Mutating a minibinder against a Streptomyces helix-turn-helix protein

A tryptophan on one of the target's helices was the most distinctive residue of this site, with aliphatic side chains and a short loop nearby and an arginine about three turns further along. The target was a helix-turn-helix domain-containing protein from Streptomyces, and the binder was a helical miniprotein of 82 residues.

Target sequence: MPTAGERDYERLATLARRRRAELGLALNDVNAKAGGLSNRTWQRVEKGLEIRETNYVKIDGLLQWAPGSCLLVLDGGDPVPVADAADAPGFQKSPIPLSPDERAEQAREAVQLALVGTAKGATAEEIRAWSDQAVQELRKRGLI

Starting binder: SKALKSIMKSVGKKGLKTLKKKNSKDAKKAKKVLKKMANGKKIKEVTEDDIDDLIDYFFDNQSSPEMFELLTLAIVIKIIMQ

Backbone model:
Amino acid sequence: MPTAGERDYERLATLARRRRAELGLALNDVNAKAGGLSNRTWQRVEKGLEIRETNYVKIDGLLQWAPGSCLLVLDGGDPVPVADAADAPGFQKSPIPLSPDERAEQAREAVQLALVGTAKGATAEEIRAWSDQAVQELRKRGLI
Amino acid sequence: SKALKSIMKSVGKKGLKTLKKKNSKDAKKAKKVLKKMANGKKIKEVTEDDIDDLIDYFFDNQSSPEMFELLTLAIVIKIIMQ
Repeated sequence: MPTAGERDYERLATLARRRRAELGLALNDVNAKAGGLSNRTWQRVEKGLEIRETNYVKIDGLLQWAPGSCLLVLDGGDPVPVADAADAPGFQKSPIPLSPDERAEQAREAVQLALVGTAKGATAEEIRAWSDQAVQELRKRGLI
Repeated sequence: SKALKSIMKSVGKKGLKTLKKKNSKDAKKAKKVLKKMANGKKIKEVTEDDIDDLIDYFFDNQSSPEMFELLTLAIVIKIIMQ
């Protein structure tokens, strides 16, 4: 009997199979190894079985999903395809992908907050300028 | 320059805490720079190349919001130093 908070491994299995088919990937040793996994671990996911927590991000990579997508699916959410989530890992908290402008604004706010707490003696104008420049640099590096 | 030193000390202290259990060759190299930044007397020995190396380390090791914050502050340090 599933309850709130229980993981839905069968749902992940279904969505993983569909995604693999969309990508035209064969479930074999060569493709699994390219993602840093054994074929057995990949098969377990597609059979609705639990795998090591640390291996779900490798499944995300194989299926071209944003990191954390498997865990979102297990909790009833939807996976985020990499093409829709050209995001820096670690700061996206929503299952709905952010636009490039929304990601830039989120990053700007985070940088500004960090600077207010650390940059003693800085003016508001300096903090804004440094935050804007930092966001530009993050974009150049492909993180946002 | 007061803001630069303050940001550097914060990154140094928080970075050492965040990397406490990281012992790879690259993590040890990053910790050497972070120790200089956390130390008020050694902070002037930190070069732009040191900051570039930290930025590369933080970029290559993004695993948490804490690492992202460290990356953004290291970028700001680089901006101010230029």

At the start, binder helix 1 lay along target residues Leu115 to Lys120, helix 3 reached target Arg141 and Leu143, and helix 4 covered the mostly nonpolar surface around target Val111, Trp130 and Leu138. All structures and binding outcomes here were computed, and none was measured.

1. The A3L, D56E, V76A variant was predicted to bind far less strongly than the starting design. Binder Ala3 had sat against target Ala119 and Trp130, with a backbone hydrogen bond to Lys120. Binder Val76 had touched target Leu115 and Trp130, while Asp56 only grazed the target's Arg141. No reliable pose emerged. Crowding at position 3 and lost packing at 76 were both plausible causes.

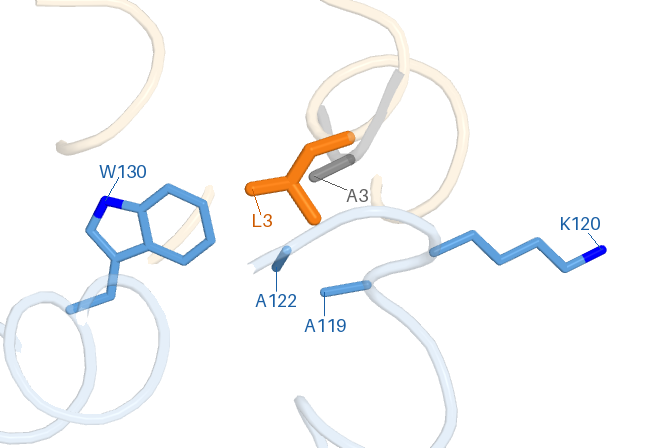
A3L laid onto the earlier pose, with the old side chain gray, the new one orange, and target Ala119, Lys120, Ala122 and Trp130 blue. These views use one predicted model apiece and draw its polar contacts as dashes; the discussion ignores those that don't recur across predictions.

2. Once I80R was introduced into helix 4, the predicted interaction weakened. Arginine still lay against target Trp130, as isoleucine had, but the binder shifted, and a new salt bridge from its Asp52 to target Arg141 did not make up the difference. A compact nonpolar side chain probably suited the indole here better than a long, charged one.

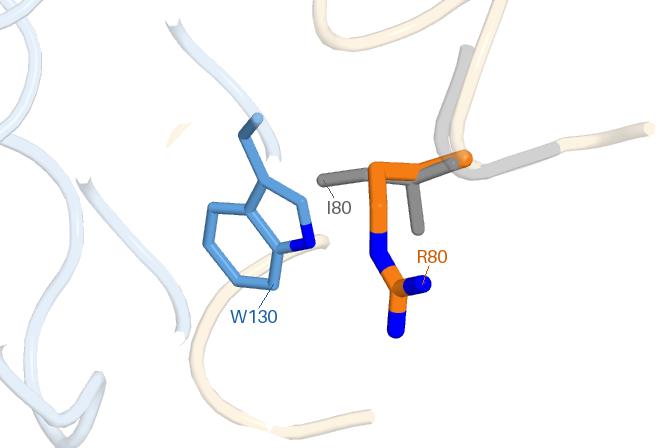
I80R beside target Trp130, with the old binder laid onto the new pose.

3. According to the structural model, I7E greatly decreased binding. Ile7 of binder helix 1 had rested on target Leu115 and Ala119, and the variant could not be placed with confidence. The likely cost was stripping water from a carboxylate beside side chains that could offer it no hydrogen bond.

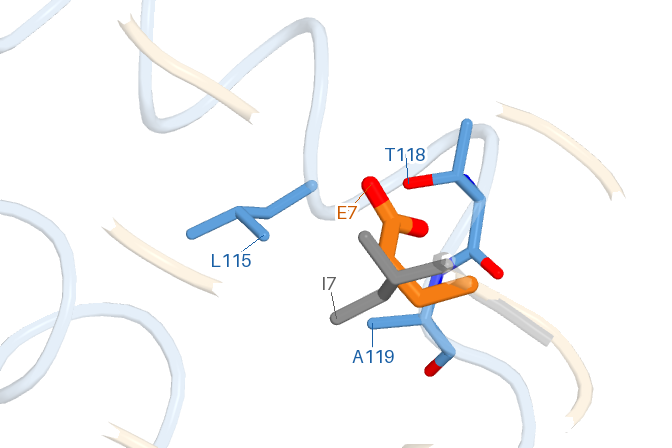
I7E laid onto the earlier pose near target Leu115, Thr118 and Ala119.

4. Consider A3V, S6Y and F59W, which together tended to make predicted binding much worse. Binder Ser6 had hydrogen-bonded to the backbone of target Thr118, and binder Phe59 had leaned on target Arg141 and Leu143. All three side chains grew, and helix 1 may have lost its close approach to the loop, but there was no dependable pose to check.

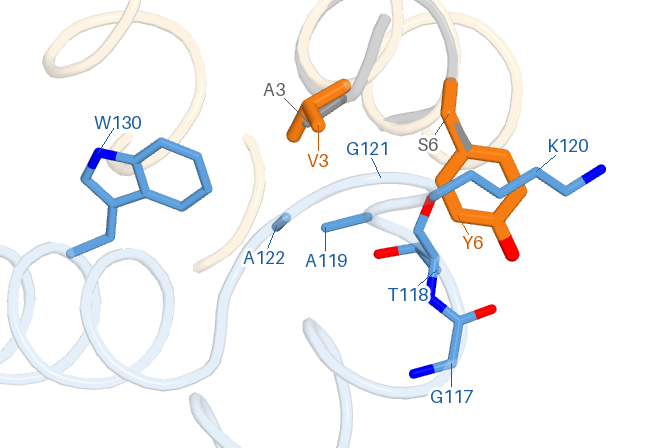
A3V and S6Y laid onto the earlier pose beside target Gly117 to Ala122 and Trp130.

5. According to the prediction, the S63N, F68M, I80K variant bound far worse than the running best. Ser63, in a binder loop, had no lasting contact, whereas Phe68 and Ile80 of helix 4 had met target Leu138 and Trp130, respectively. The new pose was uncertain. A charge at position 80 echoed trial 2, although losing the ring at 68 could also have mattered.

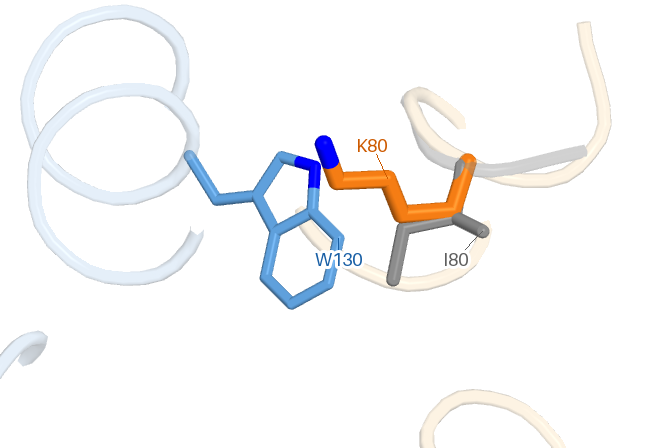
I80K laid onto the earlier pose next to target Trp130.

6. The A3P, I7M, I79M variant was predicted to bind less strongly. Binder Pro3 added contacts with target Gly121 and Ala122 but lost the backbone hydrogen bond to Lys120. Both methionines kept the isoleucines' partners, and Met7 also reached target Thr118. However, binder Leu73 lost target Leu115 and binder Ile75 lost target Ala134, so looser helix 4 packing may have outweighed the gains.

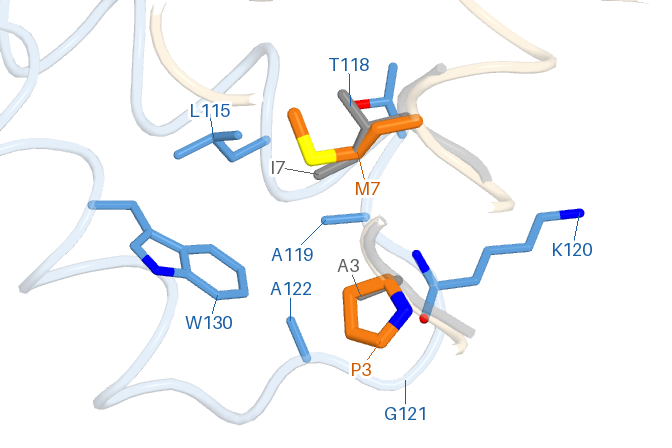
A3P and I7M with target Leu115, Thr118 to Ala122, and Trp130.

7. Once S10A, F59Y and L71E were introduced, the modelled interaction weakened sharply. Binder Ala10 still touched target Thr118, while Tyr59 traded target Arg141 for a hydrogen bond to target Glu46. Binder Glu71 put a charge near the target's nonpolar Leu143. The pose moved, and binder Leu73 and Val76 came off target Leu115 and Trp130, respectively, which probably cost more than the new bond returned.

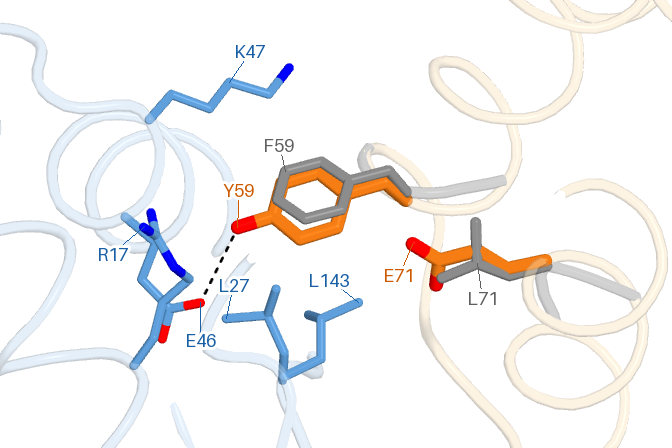
F59Y and L71E with target Glu46, Lys47 and Leu143, the old binder laid onto the new pose.

8. According to the structural model, S6K with I80L decreased binding severely and left no trustworthy pose. Lysine removed the small hydroxyl beside the backbone of target Thr118, and leucine changed the branching against target Trp130. Either could have spoiled a close fit.

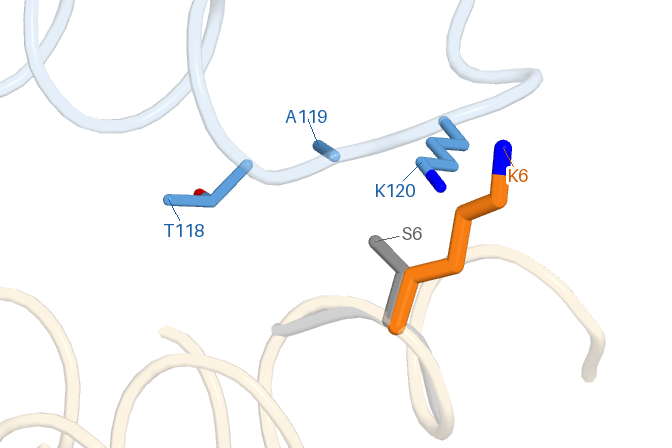
S6K laid onto the earlier pose by target Thr118, Ala119 and Lys120.

9. Consider K2L with F68W, which tended to leave predicted binding alone. In a shifted pose, binder Leu2 settled against target Lys120, which the old lysine had only brushed. Binder Trp68 merely skimmed target Leu138, Leu143 and Ile144, where phenylalanine had made firm contact with Leu138. A gain and a loss may have cancelled, and neither mutation was kept.

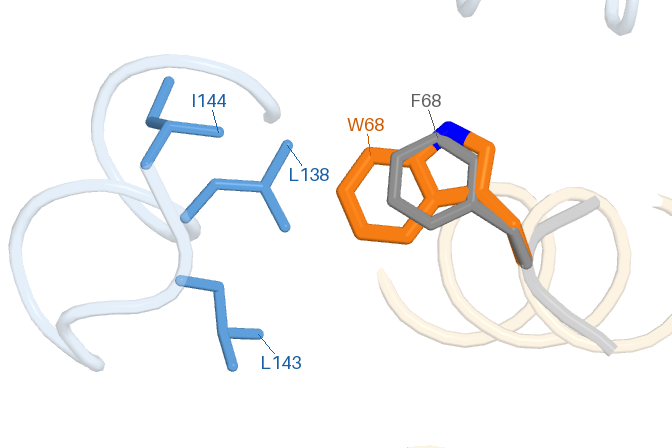
F68W near target Leu138, Leu143 and Ile144, with the old binder laid onto the new pose.

10. According to the prediction, the I55M, F68H, E69D variant bound much worse than the running best. Binder position 55 stayed marginal beside target Arg141, but His68 and Asp69 lost their predecessors' contacts with target Leu138 and Ala114. The binder moved, and its Leu73, Ile75 and Val76 also shed contacts, suggesting that much of helix 4 had been unseated.

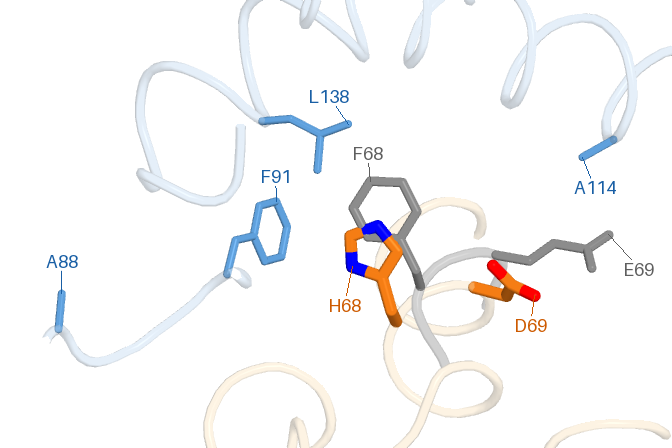
F68H and E69D with target Ala88, Phe91, Ala114 and Leu138.

11. The T18V variant was expected to bind about as strongly as the running best, and it was not retained. Neither side chain at this helix 1 position held a steady contact with the target. Binder Ile7 slipped off target Leu115 at no evident cost.

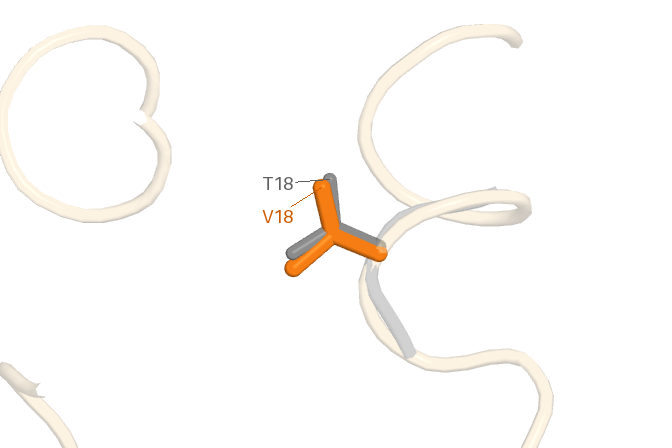
T18V, with the old binder laid onto the new pose and no target residue close enough to draw.

12. Once F59E was introduced into helix 3, the predicted interaction strengthened. Phenylalanine had simply rested against target Arg141 and Leu143, whereas glutamate formed a salt bridge with the arginine and still touched the leucine. Unlike the glutamate tried at binder position 7, this one had an opposite charge to pair with, which probably explained the gain. The variant became the running best.

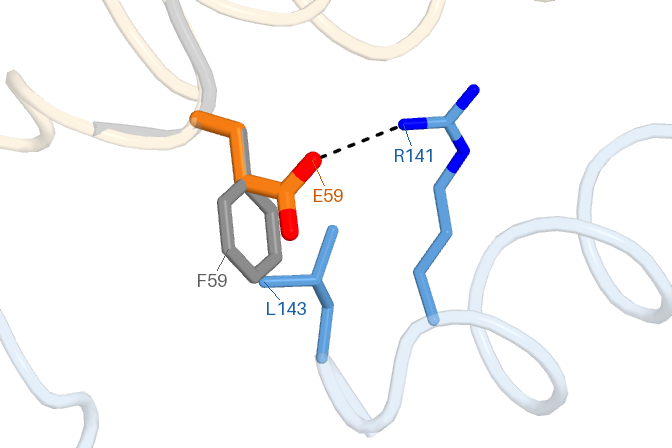
F59E beside target Arg141 and Leu143, with the old binder laid onto the new pose.

13. According to the structural model, A3P, Q62L and L71F together increased binding. Binder Phe71 lay against target Leu138 and Leu143, which leucine had hardly reached, and Leu62 in the binder loop came just within range of target Leu143. Binder Pro3 gave up the backbone hydrogen bond to target Lys120 and picked up Gly121. As the pose shifted, binder Ile75 left target Leu138, and binder Lys78 no longer sat near the like charge of target Arg141. The larger ring was an attractive explanation, but no variant isolated it. All three mutations were carried forward.

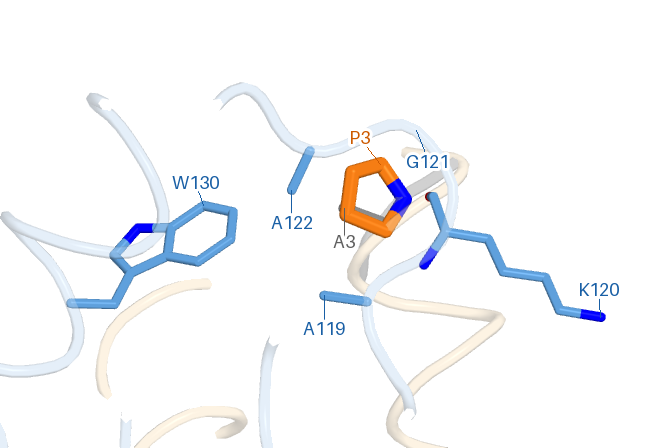
A3P with target Ala119 to Ala122 and Trp130.

14. Consider I80F, which tended to worsen predicted binding greatly. Isoleucine had fitted against target Trp130, and phenylalanine yielded no convincing pose. Together with trial 2, this suggested that size and shape mattered here and that being hydrophobic was not enough.

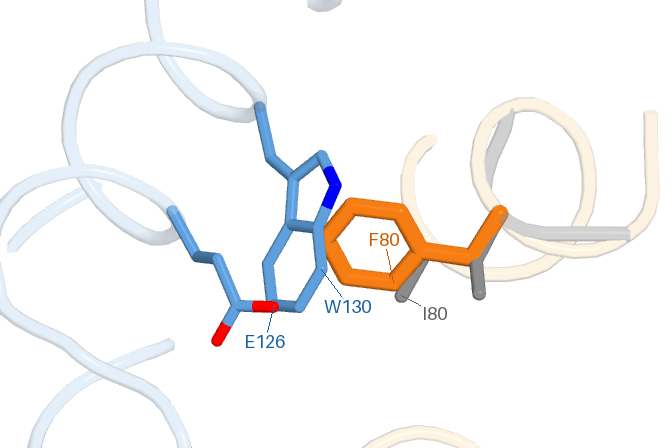
I80F laid onto the earlier pose near target Glu126 and Trp130.

15. According to the prediction, the I55N, F71P variant bound worse than the running best. Binder position 55 still only brushed target Arg141, while Pro71 lost the ring's contacts with target Leu138 and Leu143 and the pose changed. Proline, lacking a backbone NH, may also have disturbed helix 4.

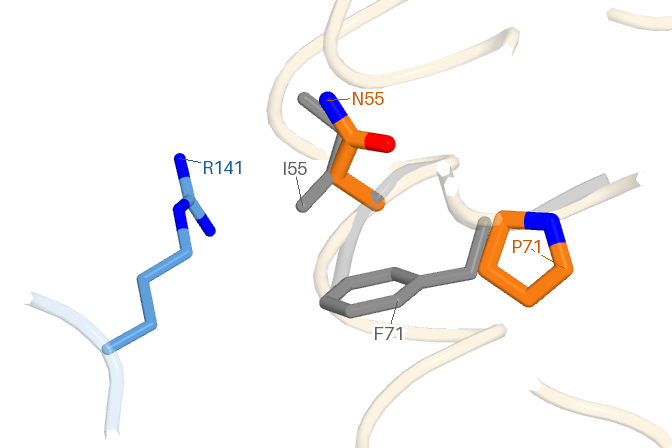
F71P and I55N with target Arg141, the old binder laid onto the new pose.

16. The S64D, F68Q variant was predicted to bind about as strongly as the running best. Binder position 64 stayed out of contact. Where Phe68 had by now only grazed target Leu138, Gln68 hydrogen-bonded to target Gln92 and the backbone of Gly90 and Phe91. Binder Leu62 and Phe71 also gained target Phe91, but binder Glu59 and Glu69 lost target Leu143 and Ala114, respectively. The exchange apparently balanced out, and the pair was not kept.

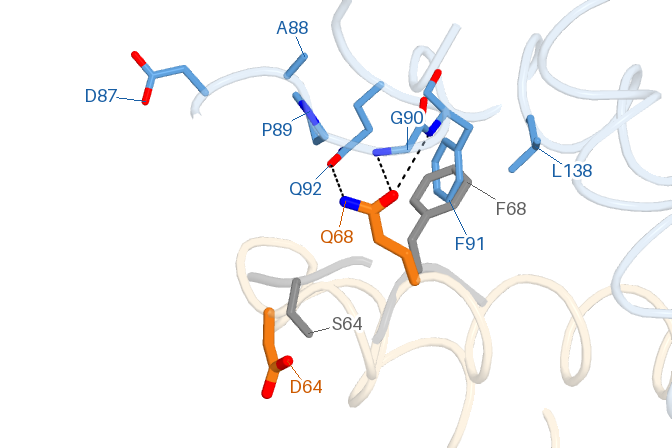
F68Q and S64D with target Asp87 to Gln92 and Leu138.

17. Once K2R and T72L were introduced, the computed interaction strengthened. Thr72 of binder helix 4 had touched only target Val111, and leucine also reached Ala110 and Leu138. The pose shifted, binder Arg2 kept only a glancing contact with target Lys120, and binder Glu69 left target Ala114. Fuller packing in a nonpolar patch was a plausible cause, though T72L was never tested alone. Both mutations joined the running best.

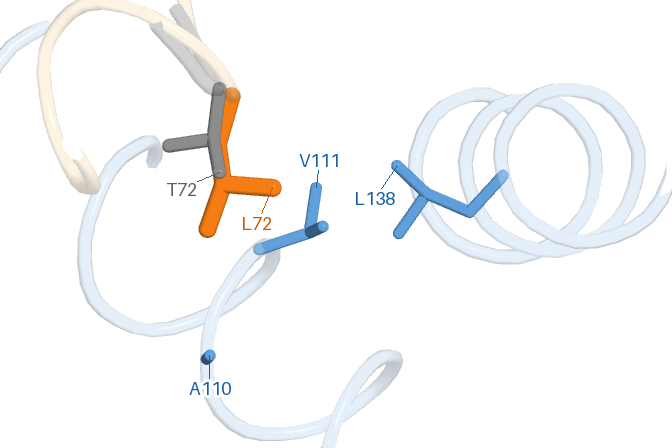
T72L with target Ala110, Val111 and Leu138.

18. According to the structural model, P3S, E59F and S64D together decreased binding by a large margin. Binder Ser3 hydrogen-bonded to the backbone of target Lys120 and kept Trp130 but lost Ala122. Binder Phe59 touched target Leu143 with no salt bridge to Arg141, and Asp64 lost a faint contact with target Pro89. Losing the charge pair fitted the lesson of trial 12, though the other mutations may have contributed.

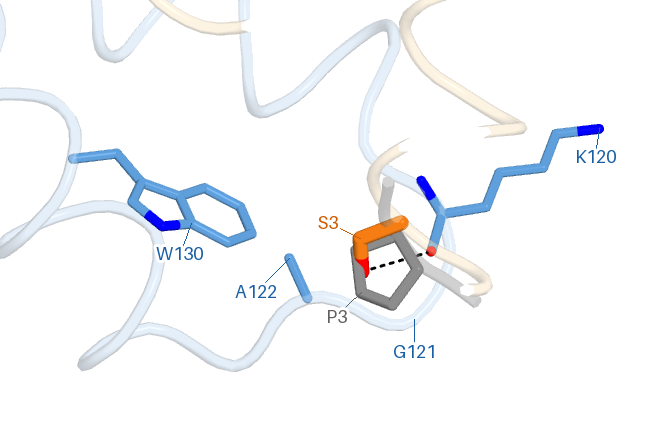
P3S with target Lys120, Gly121, Ala122 and Trp130.

The overall best was the design from trial 17, carrying K2R, A3P, F59E, Q62L, L71F and T72L. It was predicted to bind far better than the start, with a confidently modelled interface.

Final binder: SRPLKSIMKSVGKKGLKTLKKKNSKDAKKAKKVLKKMANGKKIKEVTEDDIDDLIDYFEDNLSSPEMFELFLLAIVIKIIMQ

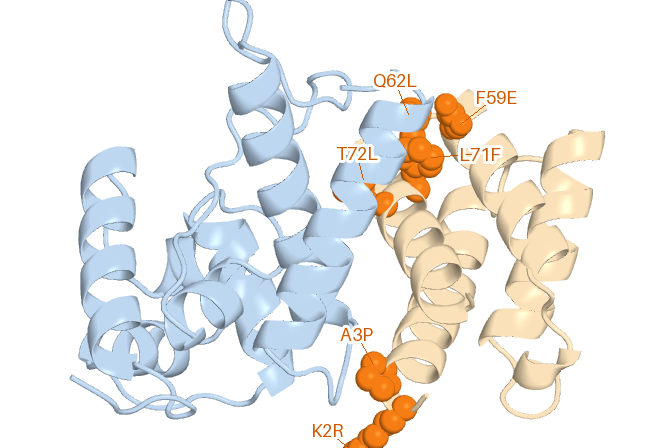
The final complex, with the target pale blue, the binder pale orange and the side chains that differ from the start as orange spheres.

The predictions favored a closely fitted hydrophobic face on binder helix 4. That meant an aromatic Phe71 against target Leu138 and Leu143, and an aliphatic Leu72 against target Ala110, Val111 and Leu138, although both arrived with other mutations. Binder Leu73, Ile75, Val76, Ile79 and Ile80 continued that face across target Leu115, Ala134 and Trp130. On helix 1, compact Pro3, Ser6 and Ser10 and nonpolar Ile7 followed target Thr118 to Ala122, with Ser6 hydrogen-bonding to the target backbone. Glutamate at binder position 59, facing target Arg141, gave the only predicted gain traced to a single mutation.

In the models, binder positions 2, 18 and 68 tolerated some substitutions. The predictions argued against a negative charge at binder position 7 and against arginine or phenylalanine at 80. Less certainly, since these came in combinations, they also disfavored bulky side chains at 3 and 6, glutamate or proline at 71, and a smaller side chain at 76.